User: Which surface does this minibinder cover on its target, a YbjN domain-containing protein from the TACK group?

Target: MSPDPMDEIESYLSEMGVKYQRGEGYFASLWKIGEGSYMVAVLVGEEWITITTNIVDRERLRDDIDFYKALLNVHYALAEVRYHLDDEGNLGASTTIPISGLNKESFSSRFDSVLFAIDYFLNSIAPKFGIEVS

Starting binder: QKLSREEVLELVDKELGVDSFEEYINSLPEGSYMHRAYKDVIDDAVEQEDEEGSKSFIRILKRFYKREQAQ

Backbone model:
């Protein structure tokens, strides 16, 4: 008899003071950061929870080795989140939590890490490479 | 610039690279976890006030689908 992961996550979001919309198997939380709005999604699969956001559409990215190296270098310091390119080349950030490892500490830390990744990209990476977001 | 349900479904098909995602959903066991989840995300995309809102939910749908397909 395990608690429903959706109900556990909802209680964590509420305790963290996060505004969200609940659907079947997911939560969506809208964040205004800088000039942009970022939808942070919590996707509850059967084995994994994925926390994910889109940051920059591919049309705004530089196709240049120094940019990609900078992303890889940042991963050396990041503990709980990664930048990614999706199938279409859009840049986002994401992390996963196995259902078996879900608790308040793991969830809140991973959720905050996604927000950190957005903020860090906007304030440190994007300006360095002249990337216009939003 | 609110999108109709038909326009949302057209974008979903395009974004996911499928002929008809709605037919795919209908092929899943009715009432299964993923059947309900996919339908709910689409309904939320349709309910948005503008195209940007709808696209945010379509991205959610795409990530969910791609994650489940990888397993």
């Amino acid at each position: 008899m395990s608690p429903d992961p959706m109900d556990e996550i909802e209680s964590y979001l509420s305790e963290m003071g996060v505004k969200y919309q609940r659907g079947e198997g997911y939560f969506a939380s809208l964040w205004k950061i800088g000039e942009g709005s970022y939808m942070v999604a919590v996707l509850v699969g059967e084995e994994w929870i994925t926390i994910t956001t889109n940051i920059v559409d591919r049309e705004r990215l530089r196709d240049d080795i120094d940019f990609y190296k900078a992303l890889l270098n940042v991963h050396y310091a990041l503990a709980e989140v990664r930048y990614h390119l999706d199938d279409e080349g859009n840049l986002g950030a994401s992390t996963t939590i196995p259902i078996s490892g879900l608790n308040k500490e793991s969830f809140s830390s991973r959720f905050d890490s996604v927000l950190f990744a957005i903020d860090y990209f906007l304030n440190s990476i994007a300006p360095k490479f002249g990337i216009e977001v939003s | 610039q609110k999108l109709s349900r038909e326009e949302v479904l057209e974008l979903v098909d395009k974004e996911l690279g499928v002929d008809s995602f709605e037919e795919y959903i209908n092929s899943l066991p009715e009432g299964s976890y993923m059947h309900r989840a996919y339908k709910d995300v689409i309904d939320d995309a349709v309910e948005q006030e503008d195209e940007e809102g709808s696209k945010s939910f379509i991205r959610i749908l795409k990530r969910f689908y791609k994650r489940e397909q990888a397993q």

Expert: It covers a sheet of strands with exposed hydrophobic side chains, bordered by acidic loops, mainly using its third and fourth helices. All structures and effects on binding here are computed estimates, not measurements.

User: In the first trial, should mutating binder valine 41 to tyrosine weaken binding?

Expert: Yes, predicted binding is worse, so the start remains the running best. Binder Val41, in helix 3, rests against target Tyr26. The variant has no reliable pose, perhaps because the ring lacks room.

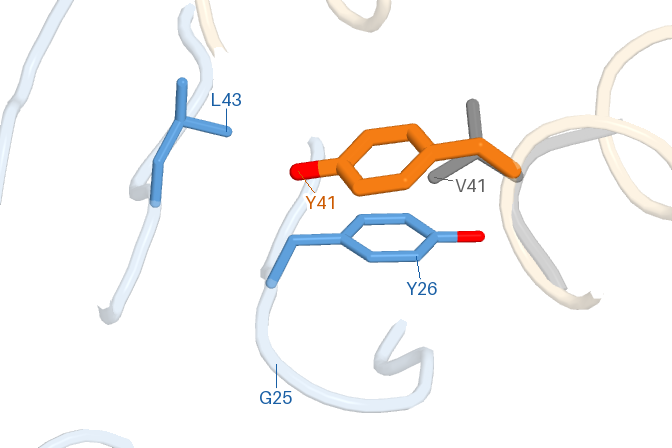
Valine 41 to tyrosine, overlaid on the earlier pose, with the old side chain gray, the new orange, and target Gly25, Tyr26 and Leu43 blue. Throughout, dashed lines are the polar contacts of just the one model drawn; a bond that most other predictions lack is treated as absent in the text.

User: Is the lysine 66 to glycine variant worse than the running best?

Expert: Yes, it is predicted to be worse. Binder Lys66, in helix 4, forms a salt bridge with target Asp87. Glycine removes that side chain and may loosen the helix, though the resulting pose is uncertain.

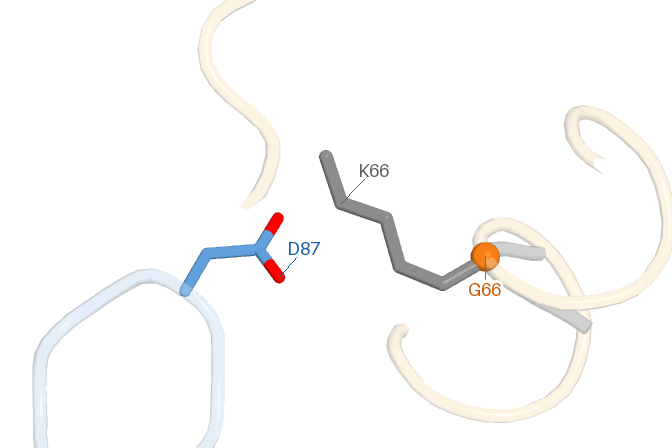
Lysine 66 to glycine, overlaid on the earlier pose beside target Asp87.

User: Is alanine 37 to valine with isoleucine 60 to glutamine an upgrade?

Expert: No, a predicted downgrade, with no dependable pose. Binder Ala37 touches target Glu24, and binder Ile60 sits on target Ala41. Burying a polar amide there could be costly, but neither mutation is isolated.

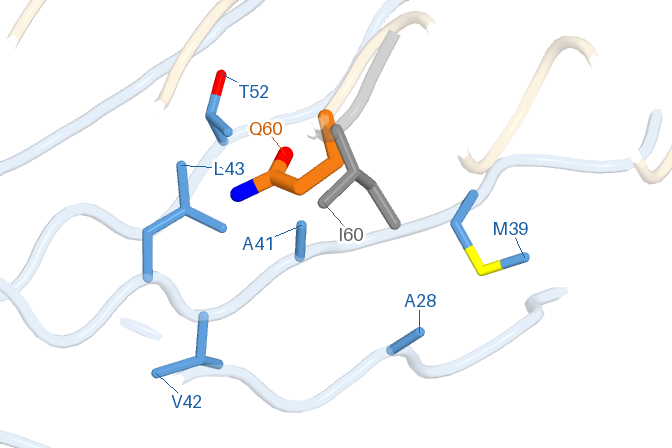
Isoleucine 60 to glutamine, overlaid on the earlier pose near target Met39, Ala41 and Leu43.

User: Arginine 59 to tyrosine with arginine 67 to lysine: keep or toss?

Expert: Toss; modelled binding worsens. Binder Arg59 lies against target Asn54 and pairs with target Asp57, while binder Arg67 leans on target Trp48. The new contacts are unclear, but tyrosine cannot supply the salt bridge.

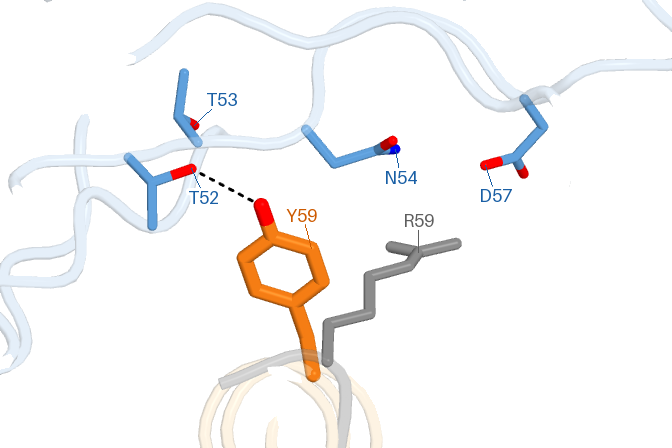
Arginine 59 to tyrosine, near target Asn54 and Asp57.

User: After lysine 66 to glutamate, how well does it bind?

Expert: About as well as before, by prediction, so the start stays. The bridge to target Asp87 becomes a pairing of like charges, and binder Arg63 loses its hydrogen bond to target Thr52. The bridge thus seems dispensable, suggesting that glycine's problem here is helix flexibility.

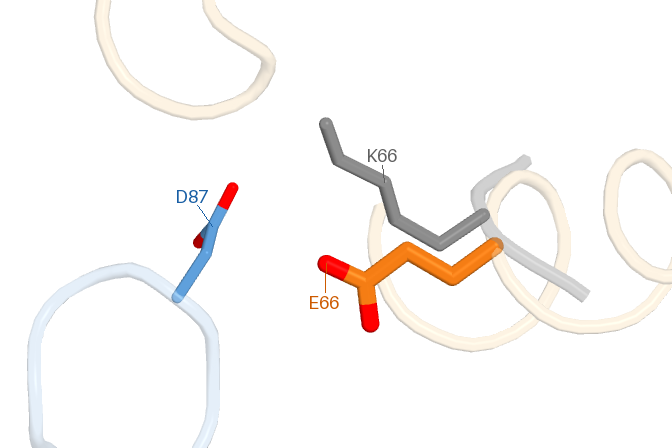
Lysine 66 to glutamate, beside target Asp87.

User: What is the verdict on arginine 63 to histidine with phenylalanine 64 to arginine?

Expert: Unfavourable; predicted binding falls and the pose is unresolved. Both original residues cover target Leu43, and binder Arg63 hydrogen-bonds to target Thr52 and Ser94. A charge replacing phenylalanine may suit this greasy patch poorly, though either mutation could be responsible.

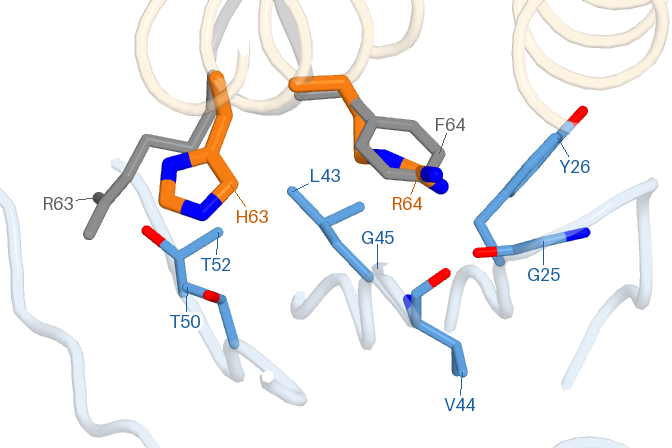
Arginine 63 to histidine and phenylalanine 64 to arginine, overlaid on the earlier pose near target Leu43, Val44 and Thr52.

User: Should the aspartate 40 to serine variant bind worse than the running best?

Expert: No, it is predicted to bind far better and becomes the running best. Binder Ser40, in helix 3, keeps aspartate's contacts with target Glu24 and Tyr26 and adds another hydrogen bond to that tyrosine. A small, neutral hydroxyl probably fits this acidic loop better than a carboxylate.

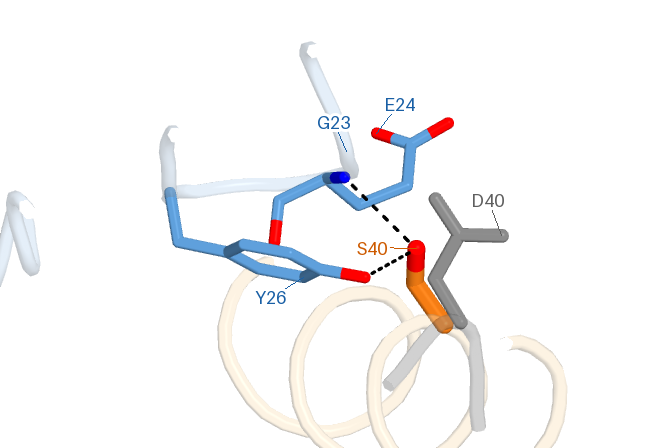
Aspartate 40 to serine, beside target Gly23, Glu24 and Tyr26.

User: Is the glutamine 71 to tyrosine variant worse at binding?

Expert: Yes, it is computed to be worse. In the running best, the binder's terminal Gln71 hydrogen-bonds to target Trp48. Tyrosine finds no lasting contact, which may explain the drop.

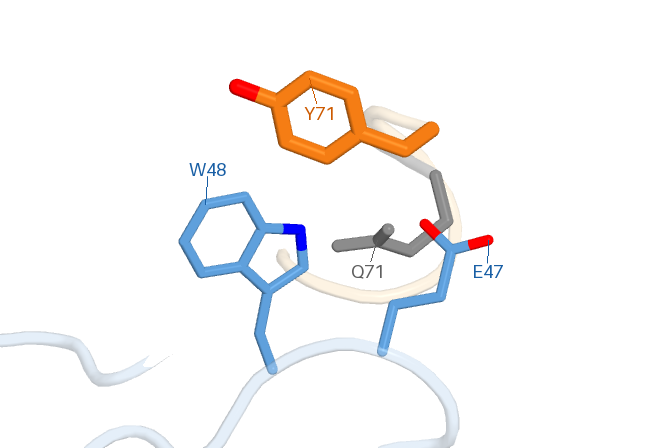
Glutamine 71 to tyrosine, near target Glu47 and Trp48.

User: Is arginine 36 to tyrosine with serine 40 to leucine an upgrade?

Expert: No, a large predicted downgrade, without a trustworthy pose. The mutations remove both the charge that pairs with target Glu24 and the hydroxyl beside target Tyr26, plausibly loosening helix 3 from the loop.

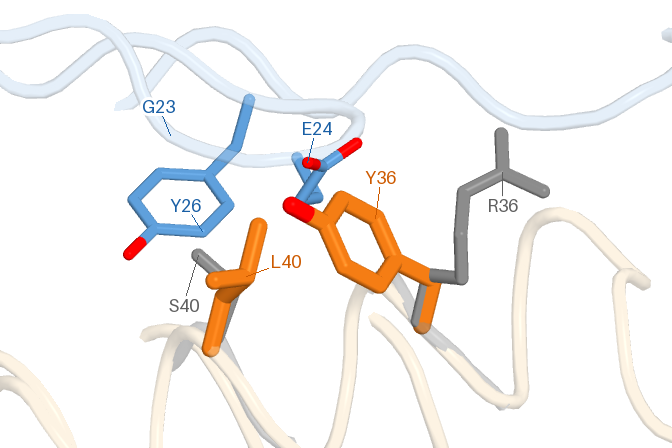
Arginine 36 to tyrosine and serine 40 to leucine, overlaid on the earlier pose near target Glu24 and Tyr26.

User: Arginine 59 to serine with phenylalanine 64 to tryptophan: keep or toss?

Expert: Toss; expected binding worsens sharply, and no clear pose emerges. Serine cannot form the salt bridge to target Asp57, and tryptophan may be too large where binder Phe64 meets target Gly25, Leu43 and Val44.

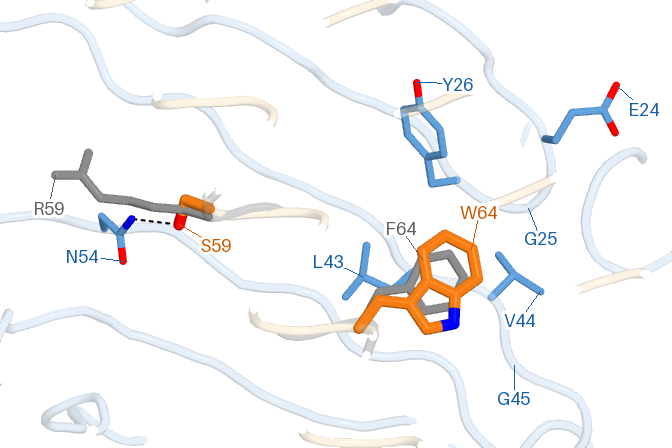
Arginine 59 to serine and phenylalanine 64 to tryptophan, near target Leu43, Val44 and Asn54.

User: After alanine 37 to isoleucine with aspartate 44 to asparagine, how well does it bind?

Expert: Far less well, by prediction, with its placement uncertain. Binder Ala37 only grazes target Glu24 and Tyr26, while binder Asp44 hydrogen-bonds to target Gln21 and Tyr26. Asparagine may accept those bonds less well, but this trial cannot separate the mutations.

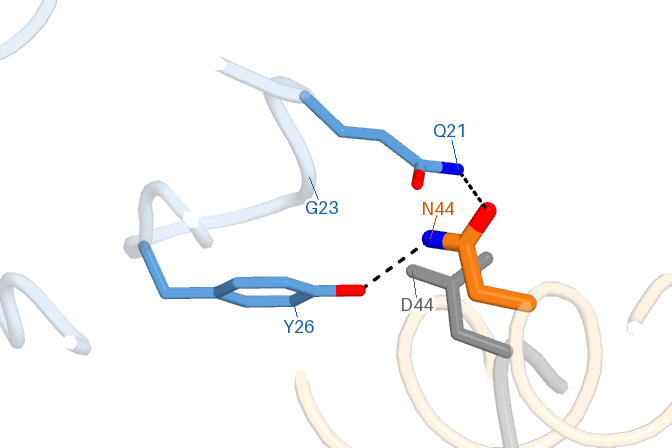
Aspartate 44 to asparagine, near target Gln21 and Tyr26.

User: What is the verdict on serine 40 to phenylalanine with phenylalanine 64 to isoleucine?

Expert: Very unfavourable; computed binding drops steeply, with no settled pose. A ring replacing binder Ser40 probably crowds target Glu24, while isoleucine may cover target Leu43 and Val44 less fully than phenylalanine.

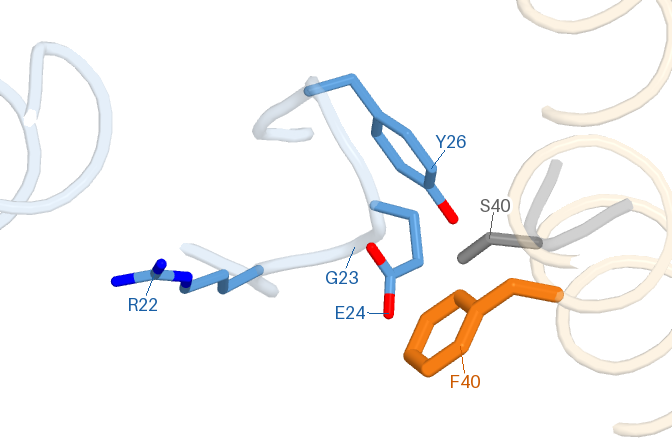
Serine 40 to phenylalanine, beside target Gly23, Glu24 and Tyr26.

User: Should valine 41 to leucine with glutamate 68 to tyrosine weaken binding?

Expert: Yes, predicted binding is far worse. Binder Leu41 still touches target Tyr26, and binder Tyr68 trades a like charge near target Glu46 for hydrogen bonds to target Gly45 and Trp48. However, binder Phe64 leaves target Val44, and binder Gln71 loses its hydrogen bond. These mixed changes do not explain so large a drop.

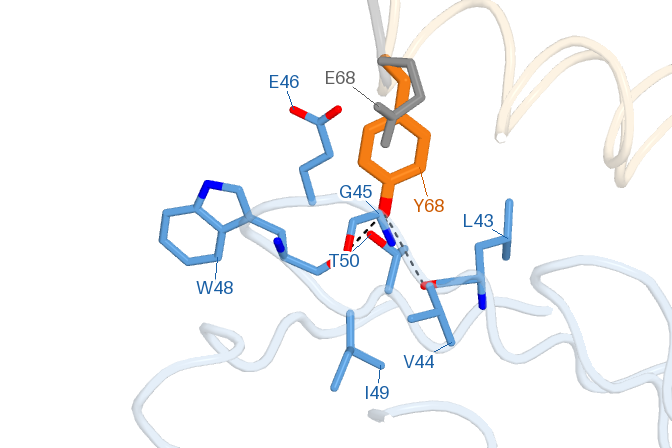
Glutamate 68 to tyrosine, near target Gly45, Glu46 and Trp48.

User: Is lysine 14 to tyrosine with serine 40 to isoleucine worse than the running best?

Expert: Yes, far worse in the prediction, and the pose is doubtful. Binder Lys14, in helix 1, has no stable target contact, so suspicion falls on replacing the small hydroxyl beside target Glu24 and Tyr26 with a branched hydrocarbon.

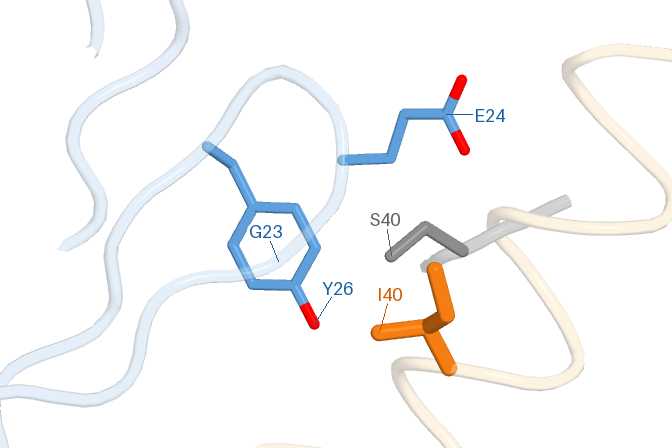
Serine 40 to isoleucine, beside target Gly23, Glu24 and Tyr26.

User: Is valine 41 to phenylalanine with aspartate 44 to asparagine an upgrade?

Expert: No, a large predicted downgrade that cannot be reliably placed. Both original residues contact target Tyr26, so extra bulk and altered hydrogen bonding may disturb the same spot.

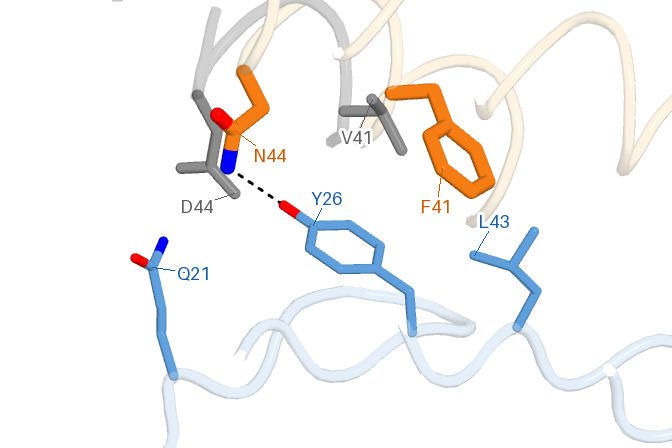
Valine 41 to phenylalanine and aspartate 44 to asparagine, near target Gln21, Tyr26 and Leu43.

User: Arginine 36 to tyrosine with alanine 37 to arginine: keep or toss?

Expert: Toss; modelled binding is far worse. Binder Arg37 gains hydrogen bonds to the target backbone at Glu24 and Val44, but binder Tyr36 merely brushes that glutamate, losing the salt bridge. Binder Tyr33 and Arg63 also lose hydrogen bonds, and the losses apparently outweigh the gains.

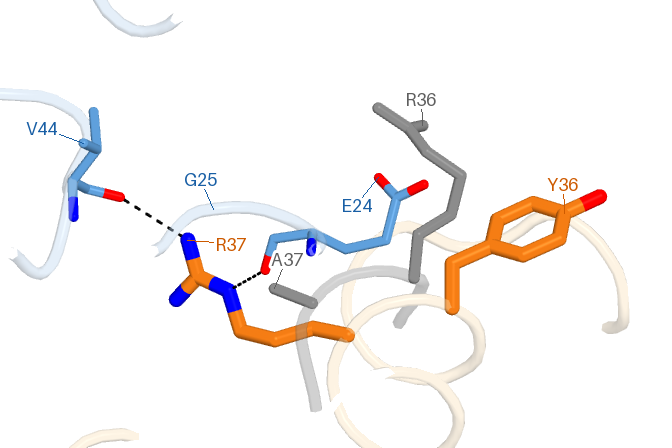
Arginine 36 to tyrosine and alanine 37 to arginine, near target Glu24, Gly25 and Val44.

User: After alanine 37 to isoleucine with arginine 63 to isoleucine, how well does it bind?

Expert: Far better, by prediction, making this the running best. Binder Ile37 presses on target Glu24, which alanine only skims. Binder Ile63 gives up arginine's hydrogen bonds but stays on target Leu43 and removes a positive charge near target Arg82. Binder Val41 and Phe57 gain contacts with target Tyr26, although binder Phe64 loses some packing.

Closer fit and less repulsion may both help. Since isoleucine is tolerated at binder position 37 here, asparagine looks the likelier culprit in their earlier pairing.

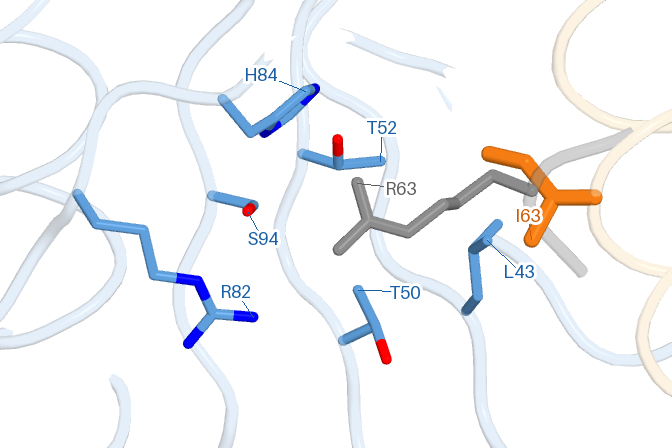
Arginine 63 to isoleucine, near target Leu43, Thr52 and Arg82.

User: What is the verdict on glycine 53 to valine with serine 56 to glycine?

Expert: Favourable; predicted binding rises, and both mutations carry forward. Binder Val53, in helix 4, reaches target Leu30, where glycine has no steady contact. Binder Gly56 largely lets go of target Met39, while binder Asp44 settles against target Gln21. The added hydrophobic contact may drive the gain, but neither mutation is isolated.

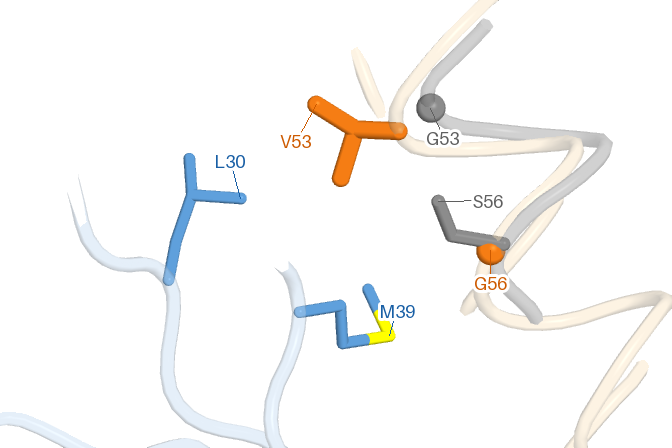
Glycine 53 to valine and serine 56 to glycine, near target Leu30 and Met39.

User: Which design ranks best overall?

Expert: The one combining Ile37, Ser40, Val53, Gly56 and Ile63, which has a confidently modelled interface and is predicted to bind far better than the start: QKLSREEVLELVDKELGVDSFEEYINSLPEGSYMHRIYKSVIDDAVEQEDEEVSKGFIRILKIFYKREQAQ

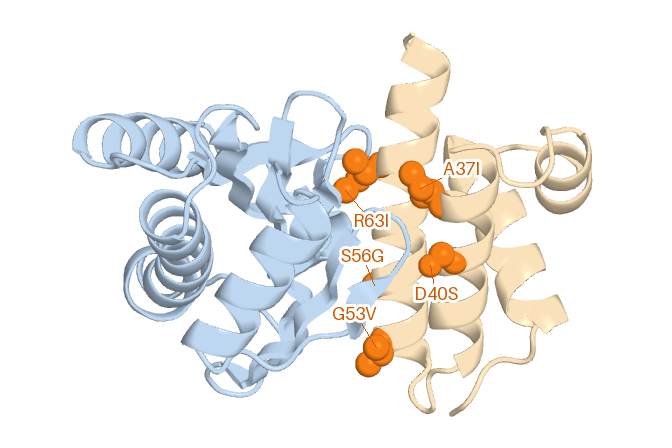
The whole final complex, with the target pale blue, the binder pale orange and side chains that differ from the start as orange spheres.

User: What does this target want from a binder?

Expert: The predictions favour a close fit around target Glu24 and Tyr26. On binder helix 3, that means a small hydroxyl at 40, valine at 41, aspartate at 44 and arginine at 36, with room for isoleucine at 37. On helix 4, they favour hydrophobic side chains at 53, 57, 60, 63 and 64 over the sheet, with binder Arg59 pairing with target Asp57.

They disfavour larger residues at binder position 41, tyrosine at 71 and glycine at 66, although charge at 66 seems to matter little. Bulk at 40, a polar residue at 60 and replacements for Arg36, Asp44, Arg59 or Phe64 also look best avoided, though that evidence comes only from paired mutations.